# Substitutions in a minibinder against an Rrf2 family regulator

The target was an Rrf2 family transcriptional regulator from Spirochaetes bacterium RBG_16_67_19, possibly represented here by just one domain.

Target sequence: MQFSVSIEYAIHGMIYLARAAGEKAVLLADIAAAIKVPKEYMRKIFQMLTRSGLITGRRGAGGGYRLARPAGELTLRQVVEAVEGSLPLYGCLHMRRHCELSLSCPVQKAFDAARQKMAEALQGTTIADLTREIAENRREHSWLKVTA

Starting binder, 68 residues: GFRGDMEELMSIIRDLKSEEDVEEHREFAREKFREIREKGYGVSPALLEEYRVRVNRVLDEAMARVQQ

Here is the predicted structure of the unmutated complex.
Amino acid sequence: MQFSVSIEYAIHGMIYLARAAGEKAVLLADIAAAIKVPKEYMRKIFQMLTRSGLITGRRGAGGGYRLARPAGELTLRQVVEAVEGSLPLYGCLHMRRHCELSLSCPVQKAFDAARQKMAEALQGTTIADLTREIAENRREHSWLKVTA
Amino acid sequence: GFRGDMEELMSIIRDLKSEEDVEEHREFAREKFREIREKGYGVSPALLEEYRVRVNRVLDEAMARVQQ
Repeated sequence: MQFSVSIEYAIHGMIYLARAAGEKAVLLADIAAAIKVPKEYMRKIFQMLTRSGLITGRRGAGGGYRLARPAGELTLRQVVEAVEGSLPLYGCLHMRRHCELSLSCPVQKAFDAARQKMAEALQGTTIADLTREIAENRREHSWLKVTA
Repeated sequence: GFRGDMEELMSIIRDLKSEEDVEEHREFAREKFREIREKGYGVSPALLEEYRVRVNRVLDEAMARVQQ
């Protein structure tokens, strides 16, 4: 039911990248420190985002991360799916292996419809939208602080 | 959810290479368990305690491993 906290850190990390000057790669250590997450934990999250094509990374001195595309082209749905794989809302009592309605279960259909509406809503929100709305909030959080 | 987050955390800890990283993750886990205990987040006390014990065991094993 509740989304993974790794999604929270992924979203915060991508907002951090969106607030940085777009051409400069951002060090993982700076992102992890700002969000207050261990660097190796954040590295794992960023590997998932890289594999999904949401960010790009460089190795070595002067390395770091940046958004793979403009923040307005990156959606919350993409971030959630990169971390979770899919948007599971309900698994029909699958411990009942012999349910005769398994392919046409009306309970599963209702939850699939709800999942689809959630996916559509998450698709409608971009990293740019979130970044802009946070910037319009005059209270600053430490994890939003970008060293520029 | 919570179960998946804890399994991922334990997986990361098992691959850590230094005492510093192990202690950093110990502090992270401690703060996360405290937050969940205070806020609830739909996590039962029994489930929280189960994972607190399991995560601490994995941390102790990782510390022993990185020390030799």

The site joined two stretches of the target. Near the N-terminus, loop residues Q2 and S4 led into a helix bearing V5, S6 and Y9. Further along, a loop containing K36, V37 and P38 led into a helix bearing K39, E40, Y41 and K44. The binder faced them with its first two helices.

All structures and changes in binding described here were computed, and none was measured. Each candidate was compared with the template, meaning the best design up to that point.

## Candidate 1: H25R

The H25R variant's predicted affinity for the target was lower than the template's. Binder H25, in the second helix, had rested against target P38, whereas the arginine could not be placed reliably. A long, charged side chain may have been a poor replacement for a ring lying against proline. H25 was retained.

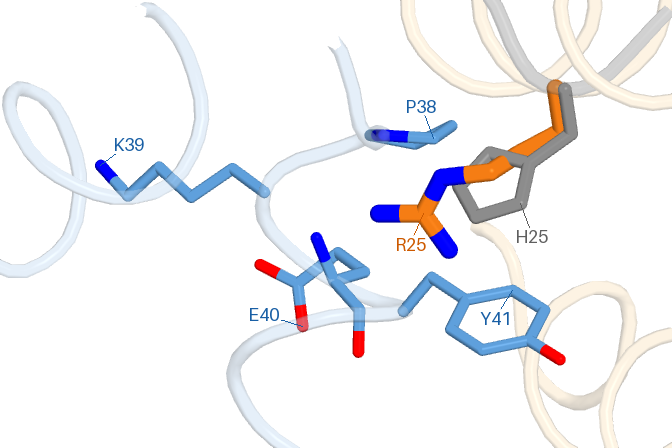
H25R overlaid on the template's pose, with the old side chain in gray, the new one in orange and target P38, K39, E40 and Y41 in blue. Each close-up shows one of several predicted models, with close polar atoms joined by dashes; the text goes by what most predictions agree on, which may be fewer bonds.

## Candidate 2: E24Q

Benchmarked against the template, E24Q ranked about equally for predicted binding. In the binder's second helix, glutamine met target P38 as glutamate had, suggesting that this contact needed no charge. Elsewhere, the backbone of binder G1 gained a hydrogen bond to target E84, but binder D5 came close to that same acidic residue. The template was unchanged.

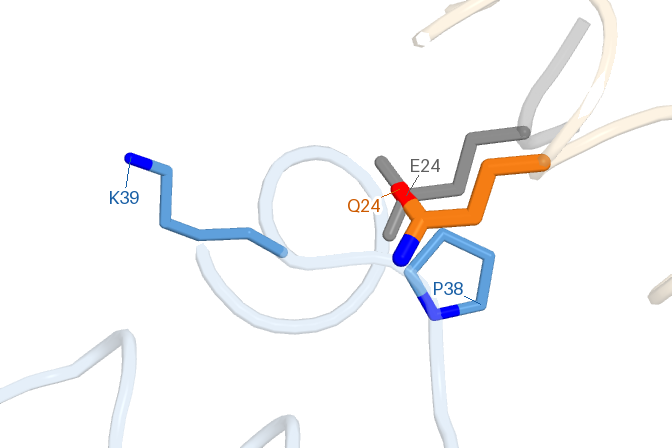
E24Q beside target P38 and K39.

## Candidate 3: F28L

The change was F28L, and the modelled effect was a looser hold on the target. Binder F28, in the second helix, had spanned both stretches of the site, touching target Y9, V37, P38 and Y41. Leucine's position was uncertain, but it probably offered too little surface to replace the flat ring. It was not adopted.

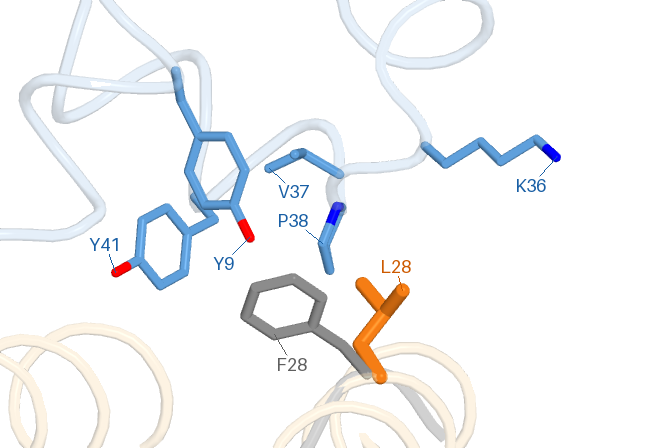
F28L superimposed on the template's pose, with target Y9, K36, V37, P38 and Y41.

## Candidate 4: D5Y

What D5Y produced was weaker predicted binding. Binder D5, in the first helix, had nestled against target S4 and V5, forming hydrogen bonds to S4 and the V5 backbone. No dependable arrangement emerged for tyrosine, whose bulk may have been hard to fit where a short carboxylate had sat. The aspartate stayed.

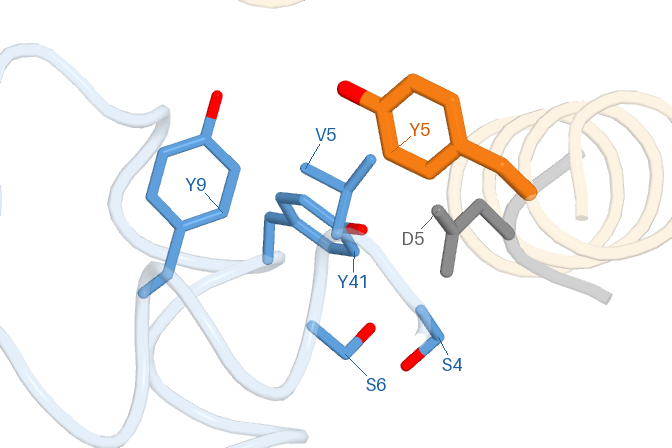
D5Y with target S4, V5, S6, Y9 and Y41.

## Candidate 5: D5H

Carrying D5H, the binder was expected to attach less firmly, and the substitution was dropped. Histidine's contacts could not be established. Although it can form hydrogen bonds, it lacks aspartate's negative charge, which plausibly suited the exposed backbone NH groups where the target helix began at V5.

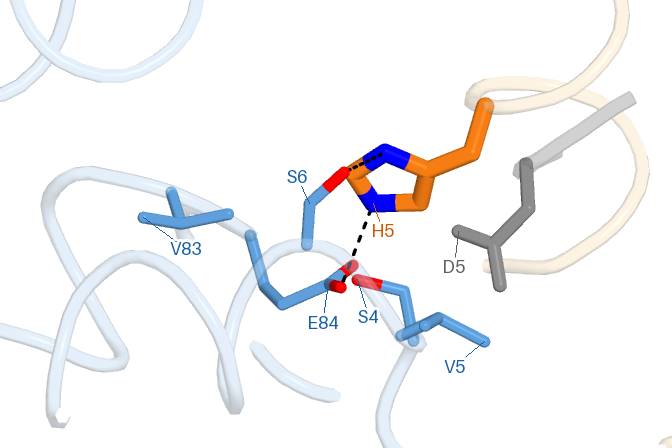
D5H near target S4, V5, S6, V83 and E84.

## Candidate 6: G1Y

When G1Y was made, computed binding went down. The binder's N-terminal glycine had only grazed target Q2, F3, S4 and E84, and the tyrosine variant gave no trustworthy pose. Such faint contacts explained little, though a large ring might have crowded this edge of the site. Glycine was kept.

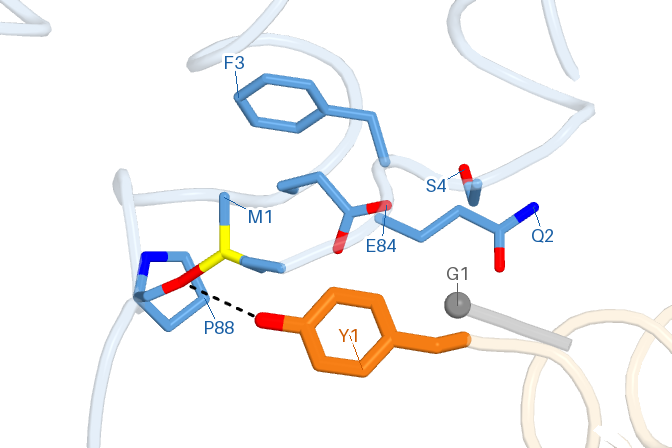
G1Y among target M1, Q2, F3, S4, E84 and P88.

## Candidate 7: E24N

The E24N variant's predicted affinity seemed about the same as the template's. The shorter asparagine only brushed target P38, so binder position 24 apparently contributed little. Binder G1 gained a backbone hydrogen bond to target E84, while binder D5 bonded to the target S6 backbone but approached the like charge of E84. The substitution was not carried forward.

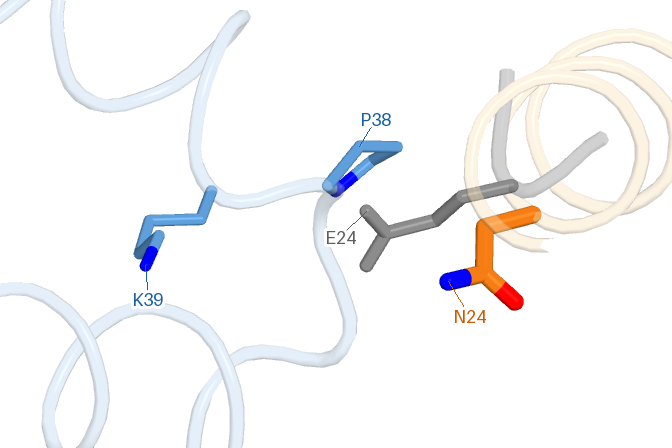
E24N next to target P38 and K39.

## Candidate 8: D5L

Set against the template, D5L ranked lower for modelled binding and was discarded. Leucine, which could not be positioned with confidence, has no side-chain group able to reproduce the hydrogen bonds to target S4 and V5. Together with tyrosine and histidine, it suggested that binder position 5 needed a compact hydrogen-bond acceptor.

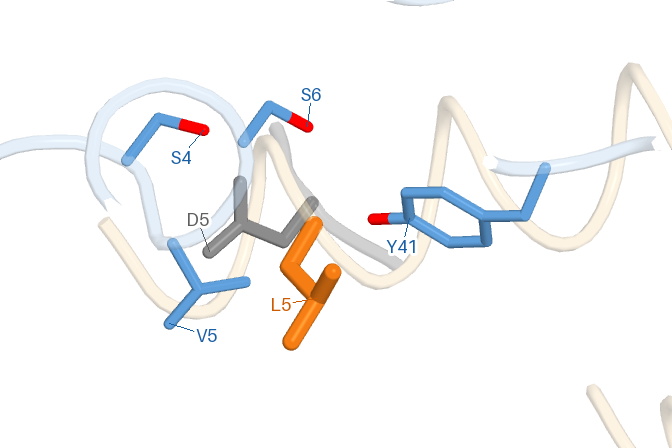
D5L laid over the template's pose, with target S4, V5, S6 and Y41.

## Candidate 9: F28E

With the change F28E, the binder's predicted hold became looser. The ring's contacts with target Y9, V37, P38 and Y41 gave way to an unresolved pose. Burying a carboxylate among these largely nonpolar surfaces would probably have been costly, and F28 remained in the template.

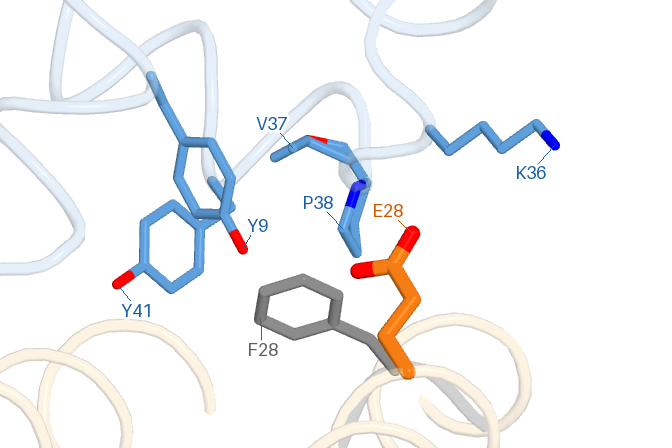
F28E overlaid on the template's pose, with target Y9, K36, V37, P38 and Y41.

## Candidate 10: L16V

L16V produced weaker computed binding and was set aside. Binder L16, in the loop between the first two helices, had leaned on target E40. Valine's placement was unclear; being shorter and branched nearer the backbone, it may have fallen short of the glutamate or altered the loop.

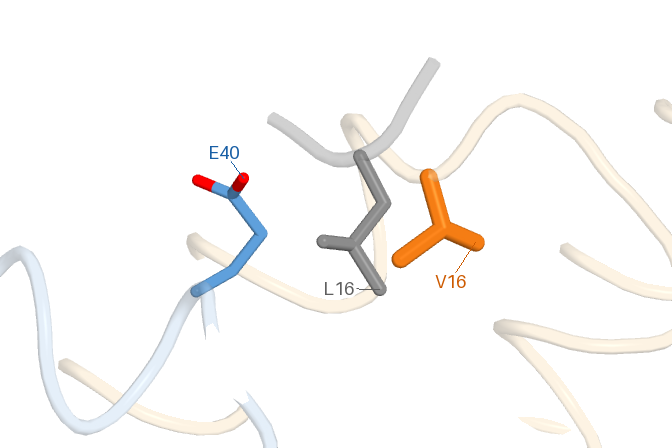
L16V beside target E40.

## Candidate 11: F28W

Carrying F28W, the binder was predicted to attach far more firmly. Tryptophan preserved the contacts with target Y9, V37, P38 and Y41, reached V5 as well, and formed a hydrogen bond to Y9. Unlike leucine or glutamate, it supplied an aromatic face together with a hydrogen-bond donor, a likely reason for the gain.

Binder K32 also formed a salt bridge with target E8, and the binder G1 backbone bonded to target E84, although binder D5 now lay near that like charge. This variant became the template.

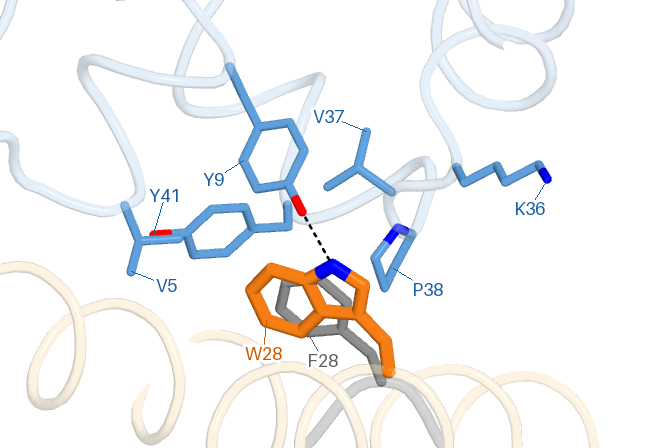
F28W among target V5, Y9, K36, V37, P38 and Y41.

## Candidate 12: G1S

When G1S was made in this binder, predicted binding stayed about level. The hydrogen bond from binder position 1 to target E84 used the backbone, so serine made it just as glycine had. A new contact between binder F2 and target F3 brought no evident benefit, and the template stood.

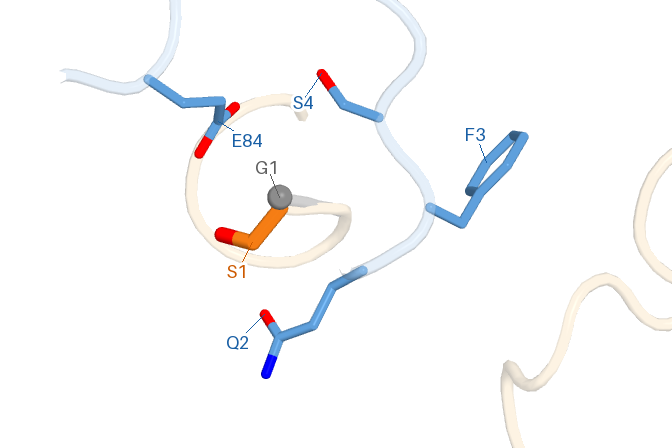
G1S with target Q2, F3, S4 and E84.

## Candidate 13: H25F

The H25F variant's modelled affinity was higher than the template's. Where histidine had touched only target P38, phenylalanine lay against P38, E40 and Y41. A larger, nonpolar ring probably covered this patch better than histidine or arginine could. Binder F2 also met target F3, while binder W28 lost touch with target V37. H25F/F28W became the template.

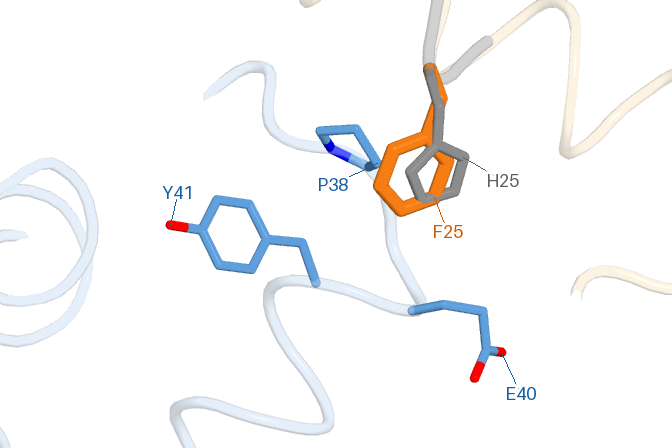
H25F beside target P38, E40 and Y41.

## Candidate 14: W28Y

Benchmarked against that template, W28Y ranked higher for predicted binding. Tyrosine kept the hydrogen bond to target Y9 and the packing against Y9, P38 and Y41, but gave up V5. This suggested that a hydrogen-bonding aromatic mattered more than sheer size.

Binder D21 gained a salt bridge with target K39, while binder G1 and F2 lost their links to target E84 and F3, respectively. The contacts did not settle why tyrosine outranked tryptophan. The template now carried F25 and Y28.

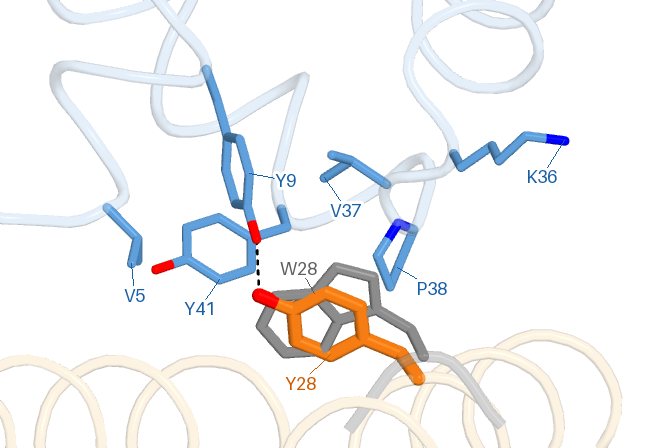
W28Y with target V5, Y9, K36, V37, P38 and Y41.

## Candidate 15: F25Y

The change was F25Y, and the computed hold on the target was far looser. Binder F25 had covered target P38, E40 and Y41, but tyrosine could not be modelled there with certainty. Its added hydroxyl may have clashed or been buried without a partner. Phenylalanine was retained.

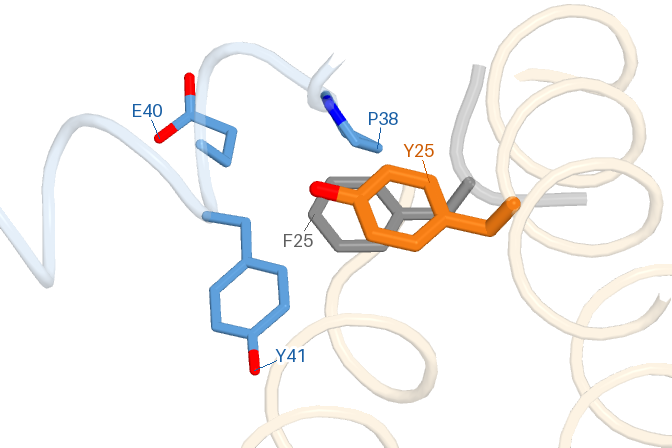
F25Y beside target P38, E40 and Y41.

## Candidate 16: G1S

What G1S produced in this later template was essentially unaltered predicted binding. Glycine had skimmed target Q2, and serine made only glancing contact with Q2 and F3. The binder's N-terminus appeared too peripheral for so small a substitution to matter, and it was not kept.

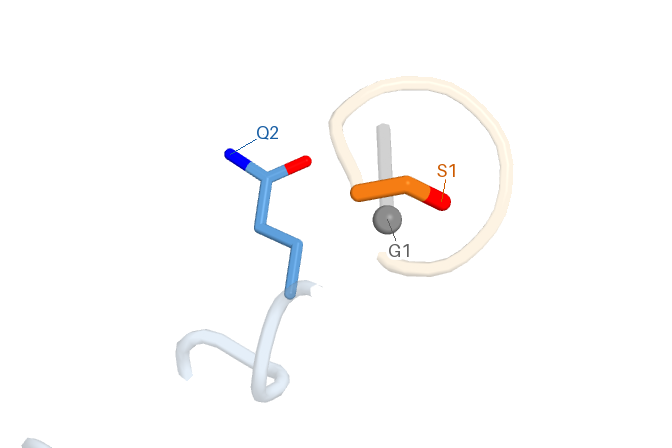
G1S near target Q2.

## Candidate 17: I12Q

Carrying I12Q, the binder was expected to attach far less firmly. From the first helix, glutamine still touched target Y41 and K44, but it put a polar amide where isoleucine had offered hydrocarbon, probably a poor match for the tyrosine ring and lysine's aliphatic stem.

Salt bridges shifted too: binder D15 replaced binder E8 as the partner of target K44, and binder D21 lost target K39. These changes may have added to the cost. I12 stayed.

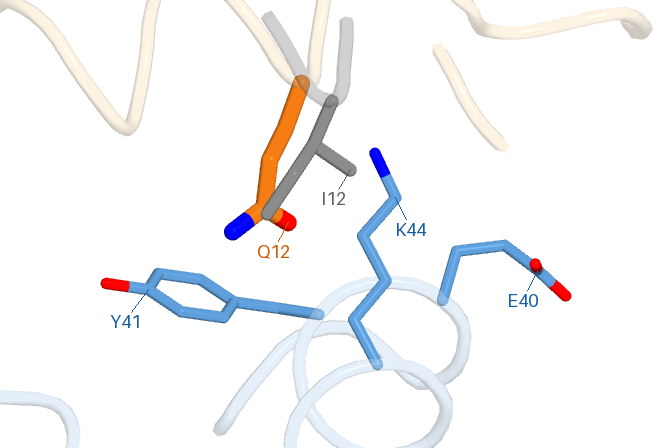
I12Q with target E40, Y41 and K44.

## Candidate 18: E50R

When E50R was introduced, computed binding stayed roughly where it was. Position 50 lay in the binder's third helix, and neither glutamate nor arginine made lasting contact with the target, which probably explained the indifference to a charge reversal. The template was unchanged.

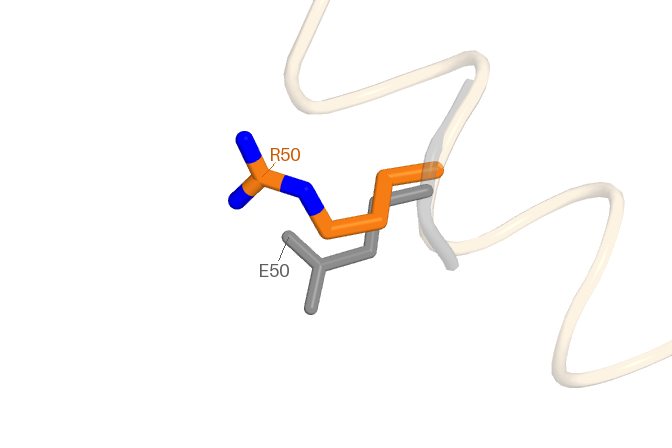
E50R, with no target residue close enough to be drawn.

## Candidate 19: I12L

The I12L variant's predicted affinity appeared much the same as the template's. Leucine maintained the packing against target Y41 and K44 and, unlike glutamine, kept the position nonpolar, suggesting that hydrophobicity mattered more than branching. Binder E24 gained a salt bridge with target K39, while binder L9 lost contact with target Y41. The substitution was not adopted.

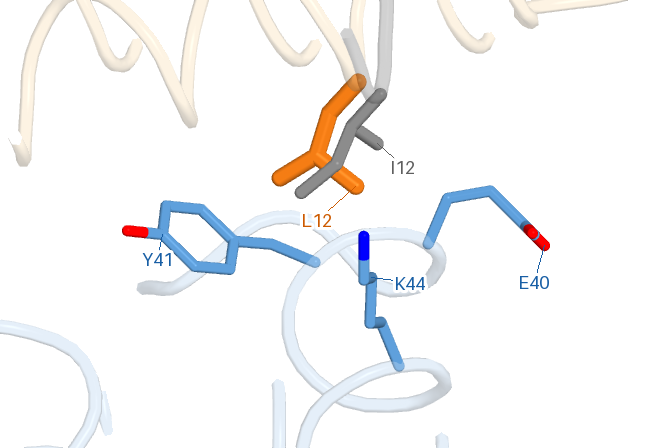
I12L with target E40, Y41 and K44.

## The resulting design: H25F/F28Y

The best design was candidate 14, which differed from the start by H25F/F28Y. It ranked far above the starting binder for predicted binding, and its interface was modelled with confidence.

Final sequence: GFRGDMEELMSIIRDLKSEEDVEEFREYAREKFREIREKGYGVSPALLEEYRVRVNRVLDEAMARVQQ

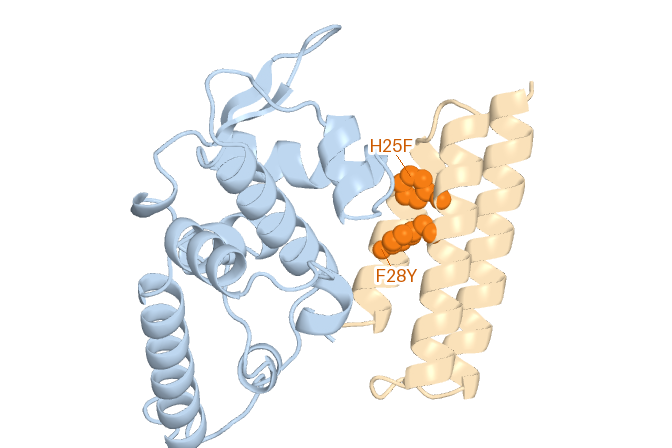
The whole final complex, with the target in pale blue, the binder in pale orange and the H25F/F28Y side chains as orange spheres.

## What the predictions favored

The predictions favored aromatic and aliphatic side chains gathered around target P38 and Y41. Binder position 28 did best with an aromatic able to hydrogen-bond to target Y9, tyrosine ahead of tryptophan. Position 25 preferred phenylalanine, and position 12 accepted isoleucine or leucine against target Y41 and K44.

Around that core, the models favored keeping binder D5 at the target V5 backbone and binder L16 against target E40. The final interface also paired binder E8 with target S6 and K44, binder L9 with target Y41, and binder D21 with target K39, though these binder residues were never varied. The substitutions tried at binder positions 24 and 50 made little difference.

For predicted binding, the binder residues to avoid were leucine or glutamate at 28, arginine or tyrosine at 25, glutamine at 12, valine at 16, tyrosine at 1, and tyrosine, histidine or leucine at 5. The steepest predicted losses came from adding polar groups to the nonpolar side chains at binder positions 12 and 25, both of which lay against target Y41.